# A two-helix minibinder on the strands and loops of RGI00048

The surface we are looking at is made mostly of β-strands and loops, with aromatic and aliphatic side chains scattered among charged ones. It belongs to a protein, or possibly one domain of a protein, listed as uncultured bacterium extrachromosomal DNA RGI00048. Covering it is a 65-residue minibinder with two helices joined by a short loop.

Here is the target: MLGHRIEPNSERQDYKRKVYLNIKNGAIVKRNNGQEETFAYVEGKLSDLSQKDRTFRGEKVVYWYIDLRDDEGELYSIGLPFGSNIFKSIVLALASDMGIEAIRNNSIIRIEPYSRNGYDKVTVWGEGVKLDWIVKTLPPVEEVTIGGRKVKDDTKRMEFICDLANKVKSNIVRK

And here is the starting binder: SEERLREFLEELDGRIEENDKQFREAMAEARRQGVSKEVLRNLARMFVEDLDDMIEEMVEEYLAQ

The predicted pose of the binder on its target:
């Protein structure tokens, strides 16, 4: 015996789509219909930091999403591969004392990528102040060879980064 | 033209099939070596990125003509 029908959208009138973003070549990138728009930064209140598993040919491939909500209610979601140097930089900055304070204050976080000397980097701002990393030295990365490919074993480094990401997430303000 | 589009899609399918074959061989080798789950995930990600790059290049070339 089935209970009464639940109205599927009675509590889900928030139909604003997330604006999905990437970071490429020192810029924020938004793809729309095969075209790329580039922006110098994205900013908003940190609303989520999540790890999502995707399946590729039966194997799990992990991505991280950093969600920022602006004052107009627009939700931006920055997708970054697990183990990305840019993602690690953002987490290290947000996990700093001043980063955590900015998050607890529900303040504006800005993510501002740039390129320097051929390397992609990112500056993270909290409450208008540039955030330094919580630590300068990371756990080591090892390497293995599989069928002629060099593959990173960053297990220890990513365990450390994921612990920091969880700490950052636990400080996100919910109203 | 339809003929040009058809040839593009056939080449794309073939390259996707080759990427899949290389993926299966690499994952099998990784499992035989007993690597960590993190290494397996990183290896799979390399194939995702290779496929995405290949598709992007092919589409750009197709549209430039």
């Amino acid at each position: 015996m089935l209970g009464h029908r639940i109205e599927p959208n009675s509590e889900r009138q928030d139909y604003k789509r997330k604006v999905y973003l990437n970071i490429k070549n020192g810029a924020i990138v938004k793809r729309n219909n095969g075209q790329e728009e580039t922006f110098a930064y994205v900013e908003g209140k940190l609303s989520d930091l999540s790890q999502k598993d995707r399946t590729f040919r039966g194997e799990k491939v992990v991505y991280w999403y950093i969600d920022l909500r602006d004052d107009e209610g627009e939700l931006y979601s920055i997708g970054l591969p697990f183990g990305s140097n840019i993602f690690k930089s953002i987490v290290l900055a947000l996990a700093s004392d001043m980063g955590i304070e900015a998050i607890r204050n529900n303040s504006i976080i800005r993510i501002e990528p740039y390129s320097r000397n051929g390397y992609d980097k990112v500056t993270v701002w909290g409450e208008g102040v540039k955030l330094d990393w919580i630590v300068k030295t990371l756990p080591p990365v090892e390497e293995v060879t599989i069928g002629g490919r060099k593959v990173k074993d960053d297990t220890k480094r990513m365990e450390f980064i994921c612990d920091l990401a969880n700490k950052v997430k636990s400080n996100i303000v919910r109203k | 033209s339809e003929e040009r589009l058809r040839e593009f899609l056939e080449e794309l399918d073939g390259r996707i099939e080759e990427n899949d074959k290389q993926f299966r061989e690499a994952m099998a080798e990784a499992r035989r070596q007993g690597v960590s789950k993190e290494v397996l995930r990183n290896l799979a990600r390399m194939f995702v990125e290779d496929l995405d790059d290949m598709i992007e290049e092919m589409v750009e070339e197709y549209l430039a003509q």

Every structure and outcome we discuss comes from a predictive model, and none from a binding experiment. Mutations are always in the binder, and each variant is built on and compared with the best design so far, which we call the incumbent.

## The target's Arg57 loop and the strand around Ile146

We begin in the first helix with Asp20→Asn, which is predicted to be severely damaging. The binder's Asp20 lies against the target's Arg57 and forms a salt bridge with it. Asparagine keeps the shape but gives up the charge, and the model can no longer place the binder with confidence. We can infer that negative charge matters here.

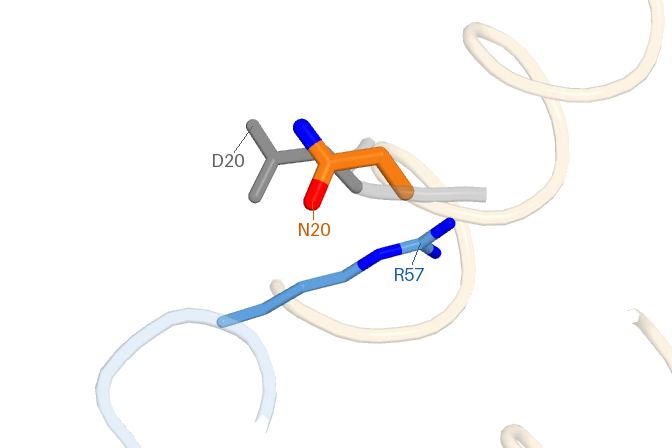
Asp20→Asn beside the target's Arg57, with the old side chain in gray, the new one in orange and target residues in blue. Here and below, any dashes link polar atoms that lie close in one sampled model; the text goes by what most predictions agree on, which may be fewer bonds.

Glu29→Lys + Val35→Thr + Leu51→Met is predicted to be damaging. In the incumbent, Glu29 rests on the target's Ile146, Val35 grazes that same residue from the loop, and Leu51 meets the target's Phe56. The variant reverses a charge, adds a hydroxyl and makes a hydrophobic contact more flexible. With no reliable binding position to inspect, we cannot say which change is responsible.

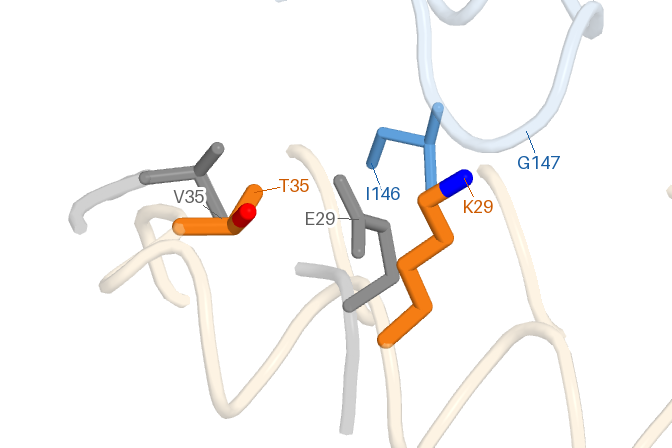
Glu29→Lys + Val35→Thr near the target's Ile146 and Gly147.

For Asn19→Phe + Glu38→Met + Val48→Ala, the prediction is again damaging, and the placement is uncertain. The binder's Asn19 hydrogen-bonds to the target's Arg57, which a phenylalanine side chain cannot do. Glu38 sits against the target's Phe82 and Thr155, close to the like charge of its Asp154, while Val48 touches its Phe56. Methionine would remove that repulsion, so any benefit seems to be outweighed by losses.

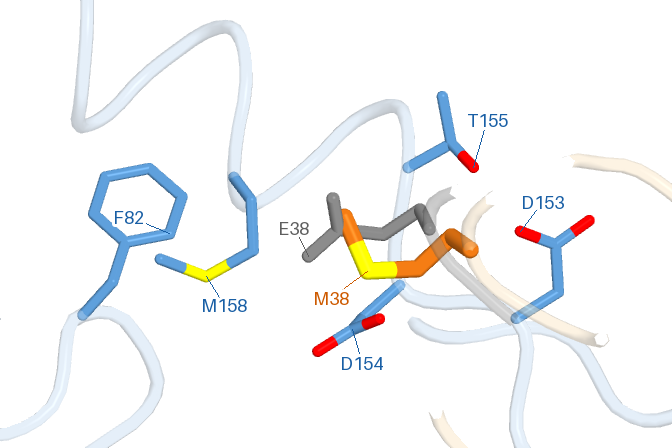
Glu38→Met among the target's Phe82, Asp153, Asp154, Thr155 and Met158.

Met27→Phe + Gln33→Arg + Val39→Ile is predicted to be severely damaging. The original Met27 leans on the target's Glu59, Gln33 hydrogen-bonds to the backbone of its Thr145, and Val39 nestles among its Val144, Val151 and Asp153. Each replacement is larger, so crowding is plausible, but the model offers no dependable complex in which to check.

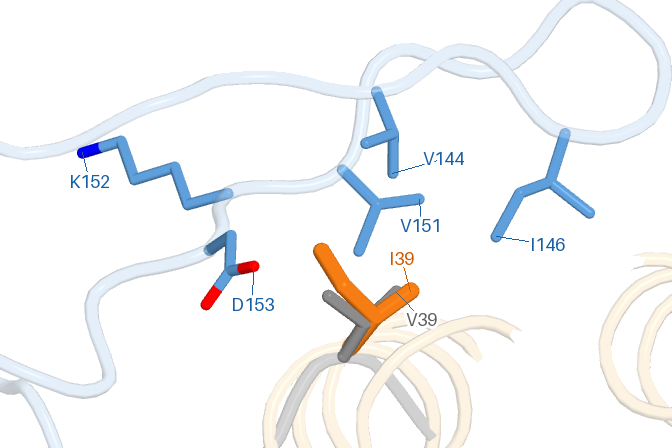
Val39→Ile, laid onto the earlier design's pose, with the target's Val144, Ile146, Val151, Lys152 and Asp153.

On its own, Asn19→Trp is predicted to be highly damaging. We exchange a small amide that hydrogen-bonds to the target's Arg57 for a bulky ring system, and the binder's position becomes uncertain. Aromatic rings can stack against arginine, but this spot appears to prefer a compact polar group, which also fits the result with phenylalanine.

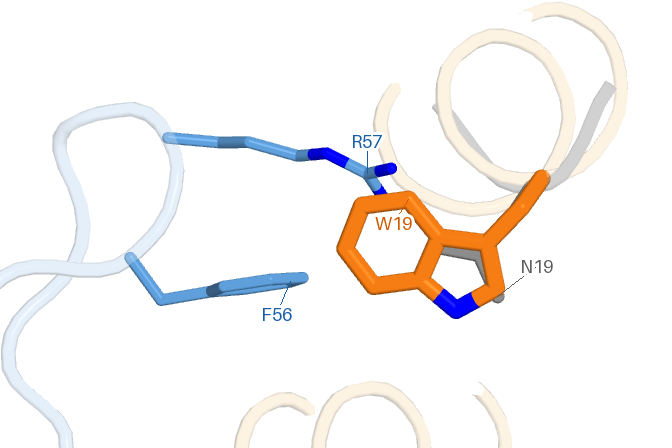
Asn19→Trp, laid onto the earlier design's pose, beside the target's Phe56 and Arg57.

## The target's strands on either side of Arg57

Moving to the second helix, Arg41→Gln is predicted to be advantageous. The arginine only brushes the target's Lys60 and Val62, whereas glutamine settles against its Val61 and Val62 and hydrogen-bonds to the Val62 backbone. The binder's Arg45 also reaches that backbone and gains contact with the target's Phe82, and the binder's Glu38 no longer crowds the target's Asp154. A shorter, neutral side chain probably fits better beside a strand that carries a lysine. This variant becomes the incumbent.

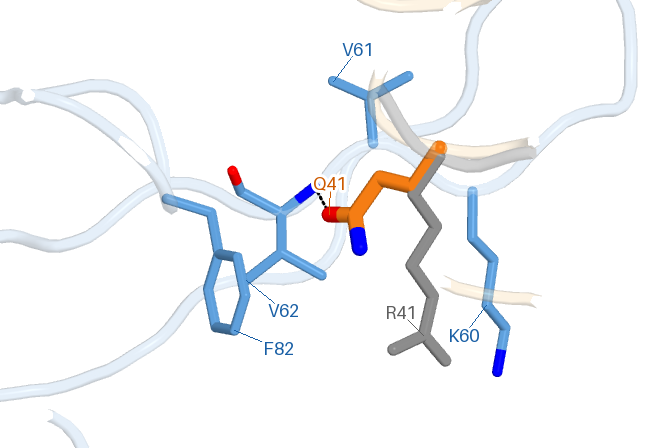
Arg41→Gln with the target's Lys60, Val61, Val62 and Phe82.

Phe23→Ile is predicted to be strongly damaging. The binder's ring spans the target's Phe56, Arg57 and Glu59, but isoleucine reaches only Glu59. The binder's Asn19 also loses its backbone hydrogen bond to the target's Arg57, and its Val39 leaves the target's Val144. Hydrophobicity alone seems insufficient, and the ring's breadth may help seat the whole binder.

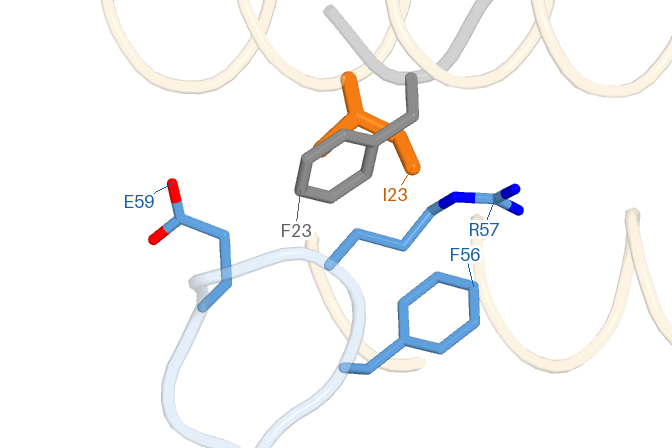
Phe23→Ile facing the target's Phe56, Arg57 and Glu59.

With Asn19→Gln + Phe23→Tyr + Val39→Asp, we have a variant predicted to be severely damaging, with no trustworthy placement. It lengthens the amide that bonds to the target's Arg57 and adds a hydroxyl to the ring beside its Phe56. It also puts an acid next to the target's Val144, Val151 and Asp153. That last change looks chemically costly, though we cannot separate it from the others.

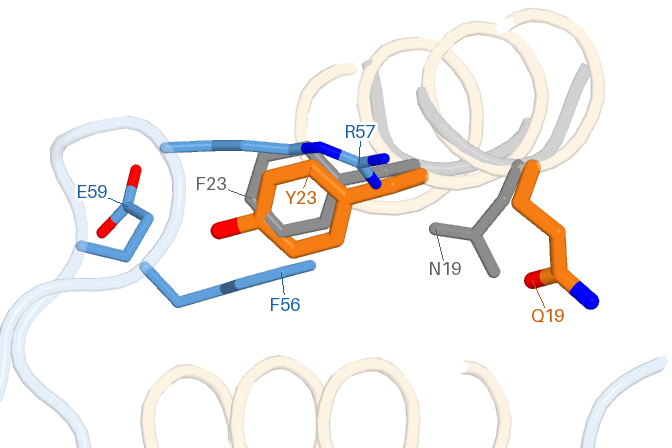
Phe23→Tyr + Asn19→Gln, laid onto the earlier design's pose, with the target's Phe56, Arg57 and Glu59.

## The target's segment from Ile146 to Thr155, and its neighbours

Glu38→Gln + Asp50→Glu is predicted to be advantageous. The incumbent's Glu38 touches and hydrogen-bonds to the target's Thr155. Glutamine lies against the target's Phe82, Asp154 and Thr155 and hydrogen-bonds to Asp154, a partner that suits an amide better than another acid. The binder's Glu50 just reaches the target's Arg149, where Asp50 had no lasting contact, and its Ser36 gains a hydrogen bond to the target's Asp153. Both mutations are carried forward, and we cannot divide the credit.

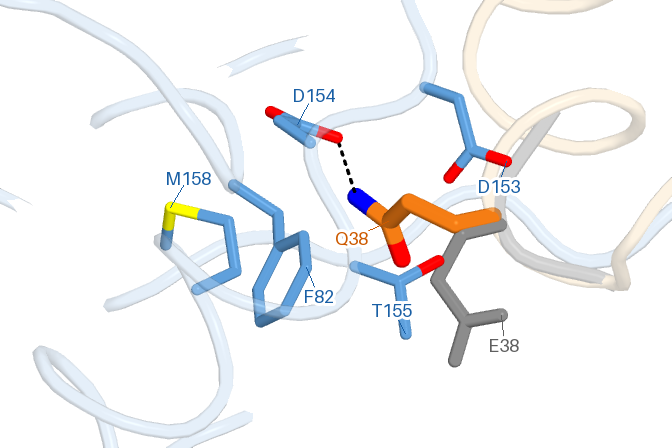
Glu38→Gln among the target's Phe82, Asp153, Asp154, Thr155 and Met158.

Ile16→Val is predicted to be tolerated, with no real change. Either side chain only skims the target's Arg57, so removing a carbon apparently costs little. We keep the incumbent.

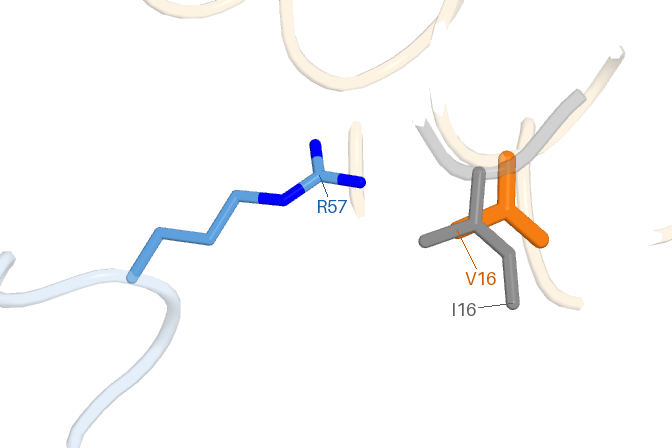
Ile16→Val near the target's Arg57.

Gln22→Glu is likewise predicted to be tolerated, and the incumbent stays. A glancing contact with the target's Arg149 becomes a salt bridge, yet the design is no better. Perhaps the ion pair only repays the cost of taking both charges partly out of water.

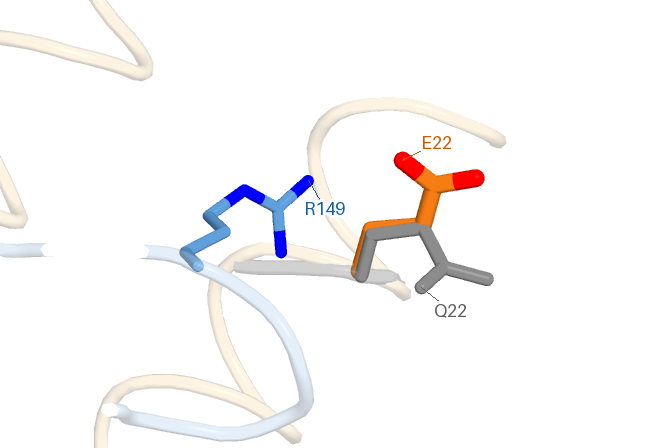
Gln22→Glu beside the target's Arg149.

The combination Ile16→Val + Ala26→Gln + Val48→Leu is predicted to be tolerated, without benefit. Val16 remains marginal, and Leu48 keeps the contact with the target's Phe56. Where Ala26 hardly reaches the target, Gln26 touches its Gly147 and hydrogen-bonds to its Arg149. However, the binder's Gln41 loses its hold on the target's Val61 and Val62, so gains and losses may cancel. The incumbent is unchanged.

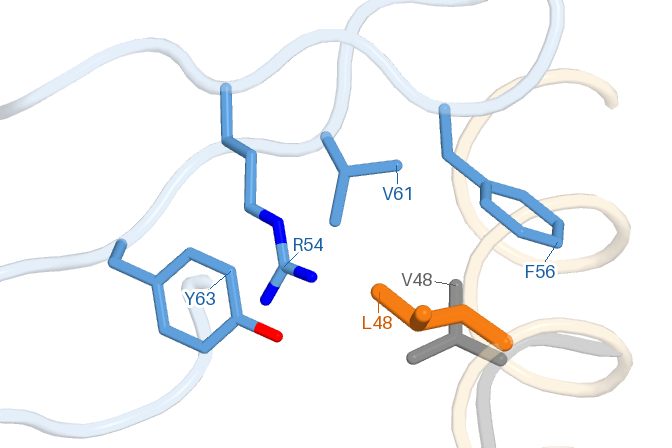
Val48→Leu with the target's Arg54, Phe56, Val61 and Tyr63.

Gly14→Arg + Ala26→Gln is predicted to be tolerated too, leaving us with the same incumbent. Binder position 14 makes no steady contact before or after. Gln26 again hydrogen-bonds to the target's Arg149, but the added bond brings no evident improvement.

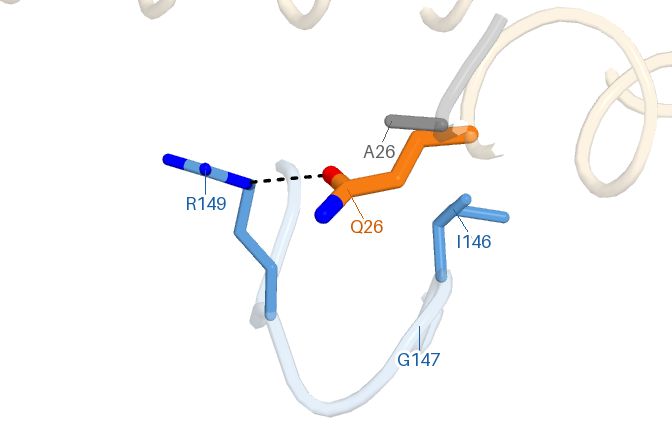
Ala26→Gln near the target's Ile146, Gly147 and Arg149.

Glu29→Gln + Asn42→Gln + Glu56→Asp is predicted to be severely damaging. Gln29 still rests on the target's Ile146, and the binder's Asp56 even forms salt bridges with the target's Lys24 and Arg31. But Asn42 hydrogen-bonds to the target's Lys152 backbone and to its Asp154, while the longer Gln42 merely touches its Val151. Nearby contacts from the binder's Ser36, Gln38 and Val39 also drop away. Position 42 is the likeliest cause, although it is not tested alone.

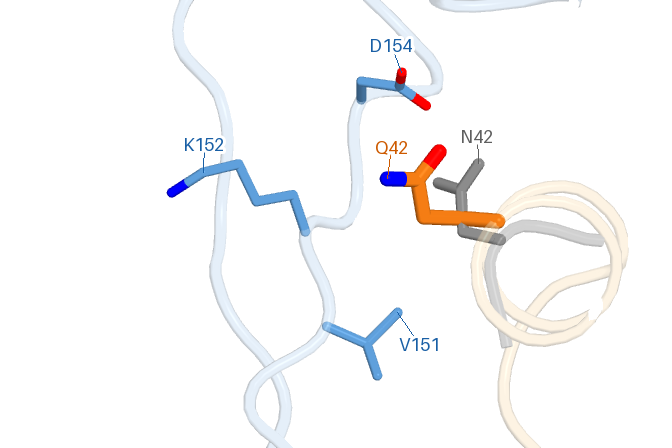
Asn42→Gln with the target's Val151, Lys152 and Asp154.

## Around the target's Pro81, Arg149 and Arg57

Arg45→Ile is predicted to be tolerated, about level with the incumbent, which we retain. Arginine hydrogen-bonds to the backbone of the target's Val62 and Phe82 and lies against its Pro81 and Phe82. Isoleucine gives up those bonds and sits against the target's Val61, Tyr63 and Pro81. This patch seems to accept nonpolar packing in exchange for polar contacts.

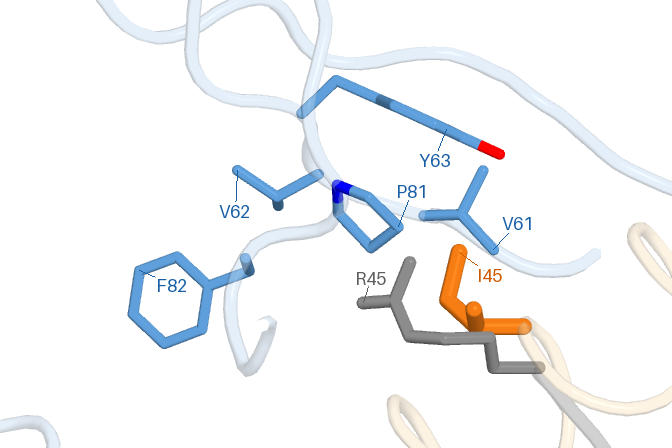
Arg45→Ile with the target's Val61, Val62, Tyr63, Pro81 and Phe82.

Gln22→Leu + Glu25→Lys + Tyr62→Phe is predicted to be tolerated, making no appreciable difference. Binder position 22 loses its faint contact with the target's Arg149, and binder positions 25 and 62 have no steady partner in either design. That distance from the interface probably explains the result, and the incumbent holds.

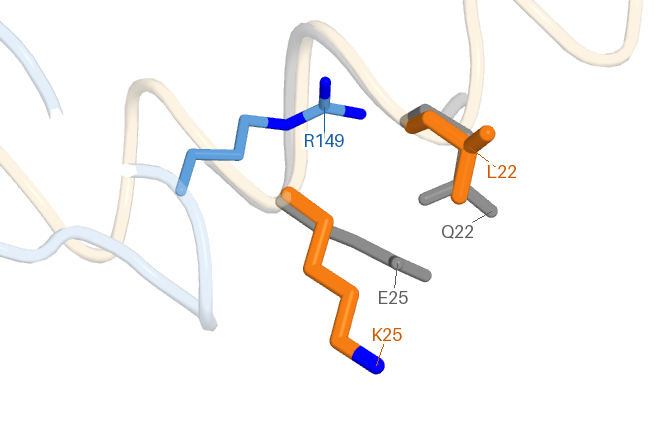
Gln22→Leu + Glu25→Lys, shown with the target's Arg149.

Gln22→Leu + Ala26→Gln + Arg45→Gln is predicted to be advantageous. Leu22 grazes the target's Arg149, as Gln22 does, and Gln26 hydrogen-bonds to it. Gln45 trades the arginine's backbone bonds for a hydrogen bond to the target's Tyr63 while staying against its Pro81. The binder's Gln41 gives up its bond to the target's Val62 backbone. Since the first two mutations have appeared in neutral variants, Gln45 is a reasonable suspect for the gain, but the combination may be what matters. All three enter the incumbent.

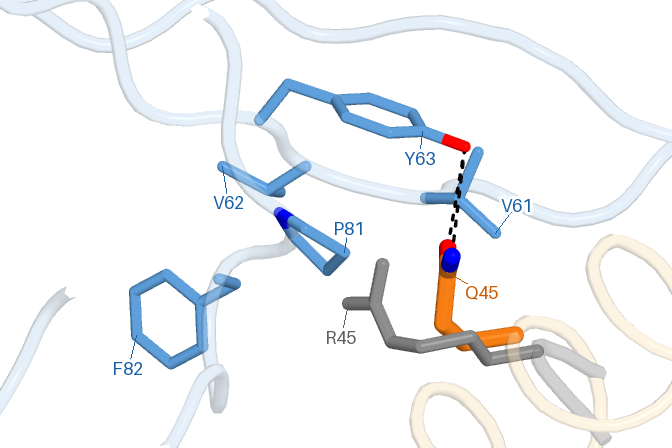
Arg45→Gln with the target's Val61, Val62, Tyr63, Pro81 and Phe82.

Asp20→Glu is predicted to be tolerated, with no gain to displace the incumbent. Glutamate still lies against the target's Arg57, though the salt bridge is gone. Set beside the asparagine result, this suggests that a nearby negative charge matters more than the exact geometry of the pair.

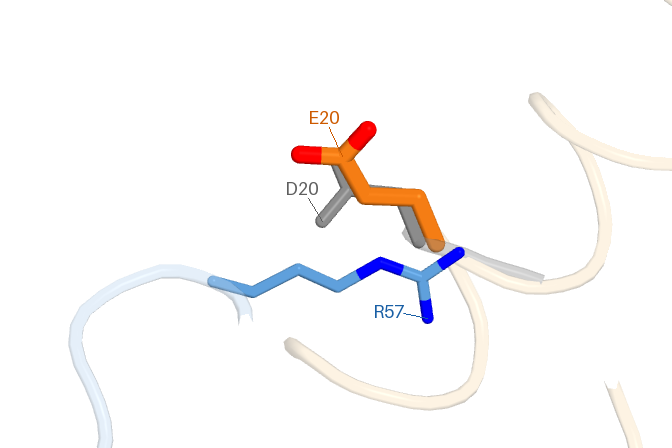
Asp20→Glu beside the target's Arg57.

Gln38→Lys + Val48→Asn is predicted to be heavily damaging. Lys38 turns the hydrogen bond with the target's Asp154 into a salt bridge but loses contact with its Thr155. Asn48 stays against the target's Phe56 and hydrogen-bonds to its Tyr63. Elsewhere, the binder's Phe23 leaves the target's Glu59, and its Gln45 shifts from the target's Pro81 to Val61. Burying an amide against an aromatic ring may be costly, but these contacts do not clearly explain so large a drop.

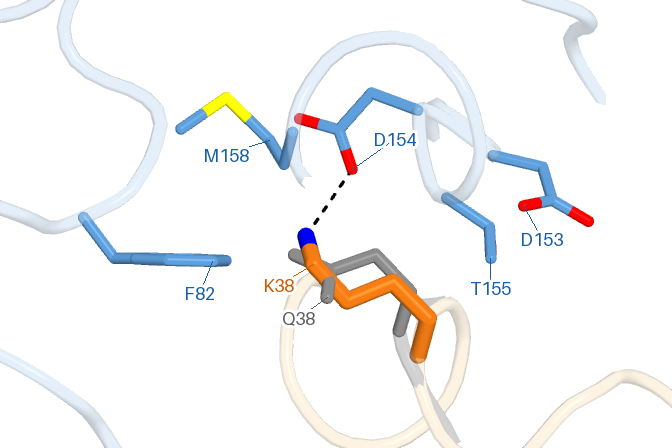
Gln38→Lys among the target's Phe82, Asp153, Asp154, Thr155 and Met158.

## The whole interface

The best design carries Gln22→Leu + Ala26→Gln + Glu38→Gln + Arg41→Gln + Arg45→Gln + Asp50→Glu. It is predicted to be far better than the start, and its interface is modelled with confidence.

Here is its sequence: SEERLREFLEELDGRIEENDKLFREQMAEARRQGVSKQVLQNLAQMFVEELDDMIEEMVEEYLAQ

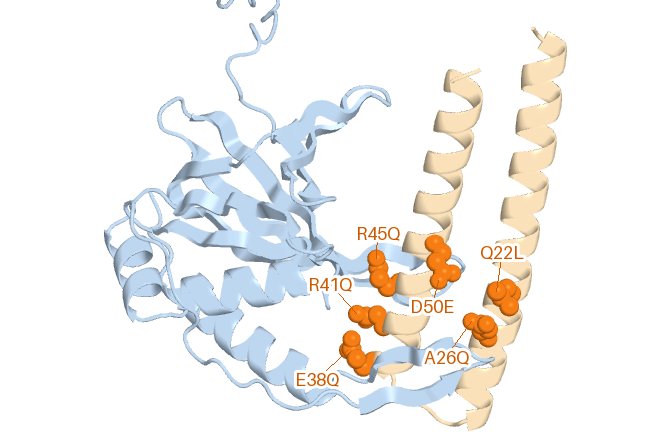
The final complex, with the target in pale blue, the binder in pale orange and the side chains that differ from the start as orange spheres.

So what does this target want? At its Phe56, Arg57 and Glu59, the predictions favor a binder with a small amide at position 19, an acid at 20 and a phenylalanine at 23. The binder's Phe47, Val48 and Leu51 complete the nonpolar cover over the target's Phe56. Along the target's strands from Val144 to Asp153, the preferred design keeps Ala30, Val39, Leu43 and Met46 for packing, while its Gln26 and Glu50 meet the target's Arg149.

In the second helix, the predictions favor neutral amides. These are Gln38 and Asn42 at the target's Asp154, Gln41 at its Val62, and Gln45 at its Tyr63 and Pro81. Of these, only Gln41 shows its benefit as a single mutation. Binder positions 14, 16, 22, 25 and 62 appear more forgiving.

The predictions argue against neutralizing binder position 20, putting a bulky ring at 19 or removing the ring at 23. On weaker evidence, they also discourage lengthening Asn42 or making positions 39 and 48 polar. And a new salt bridge is not enough to recommend a mutation, because here it can accompany a neutral or even a much poorer prediction.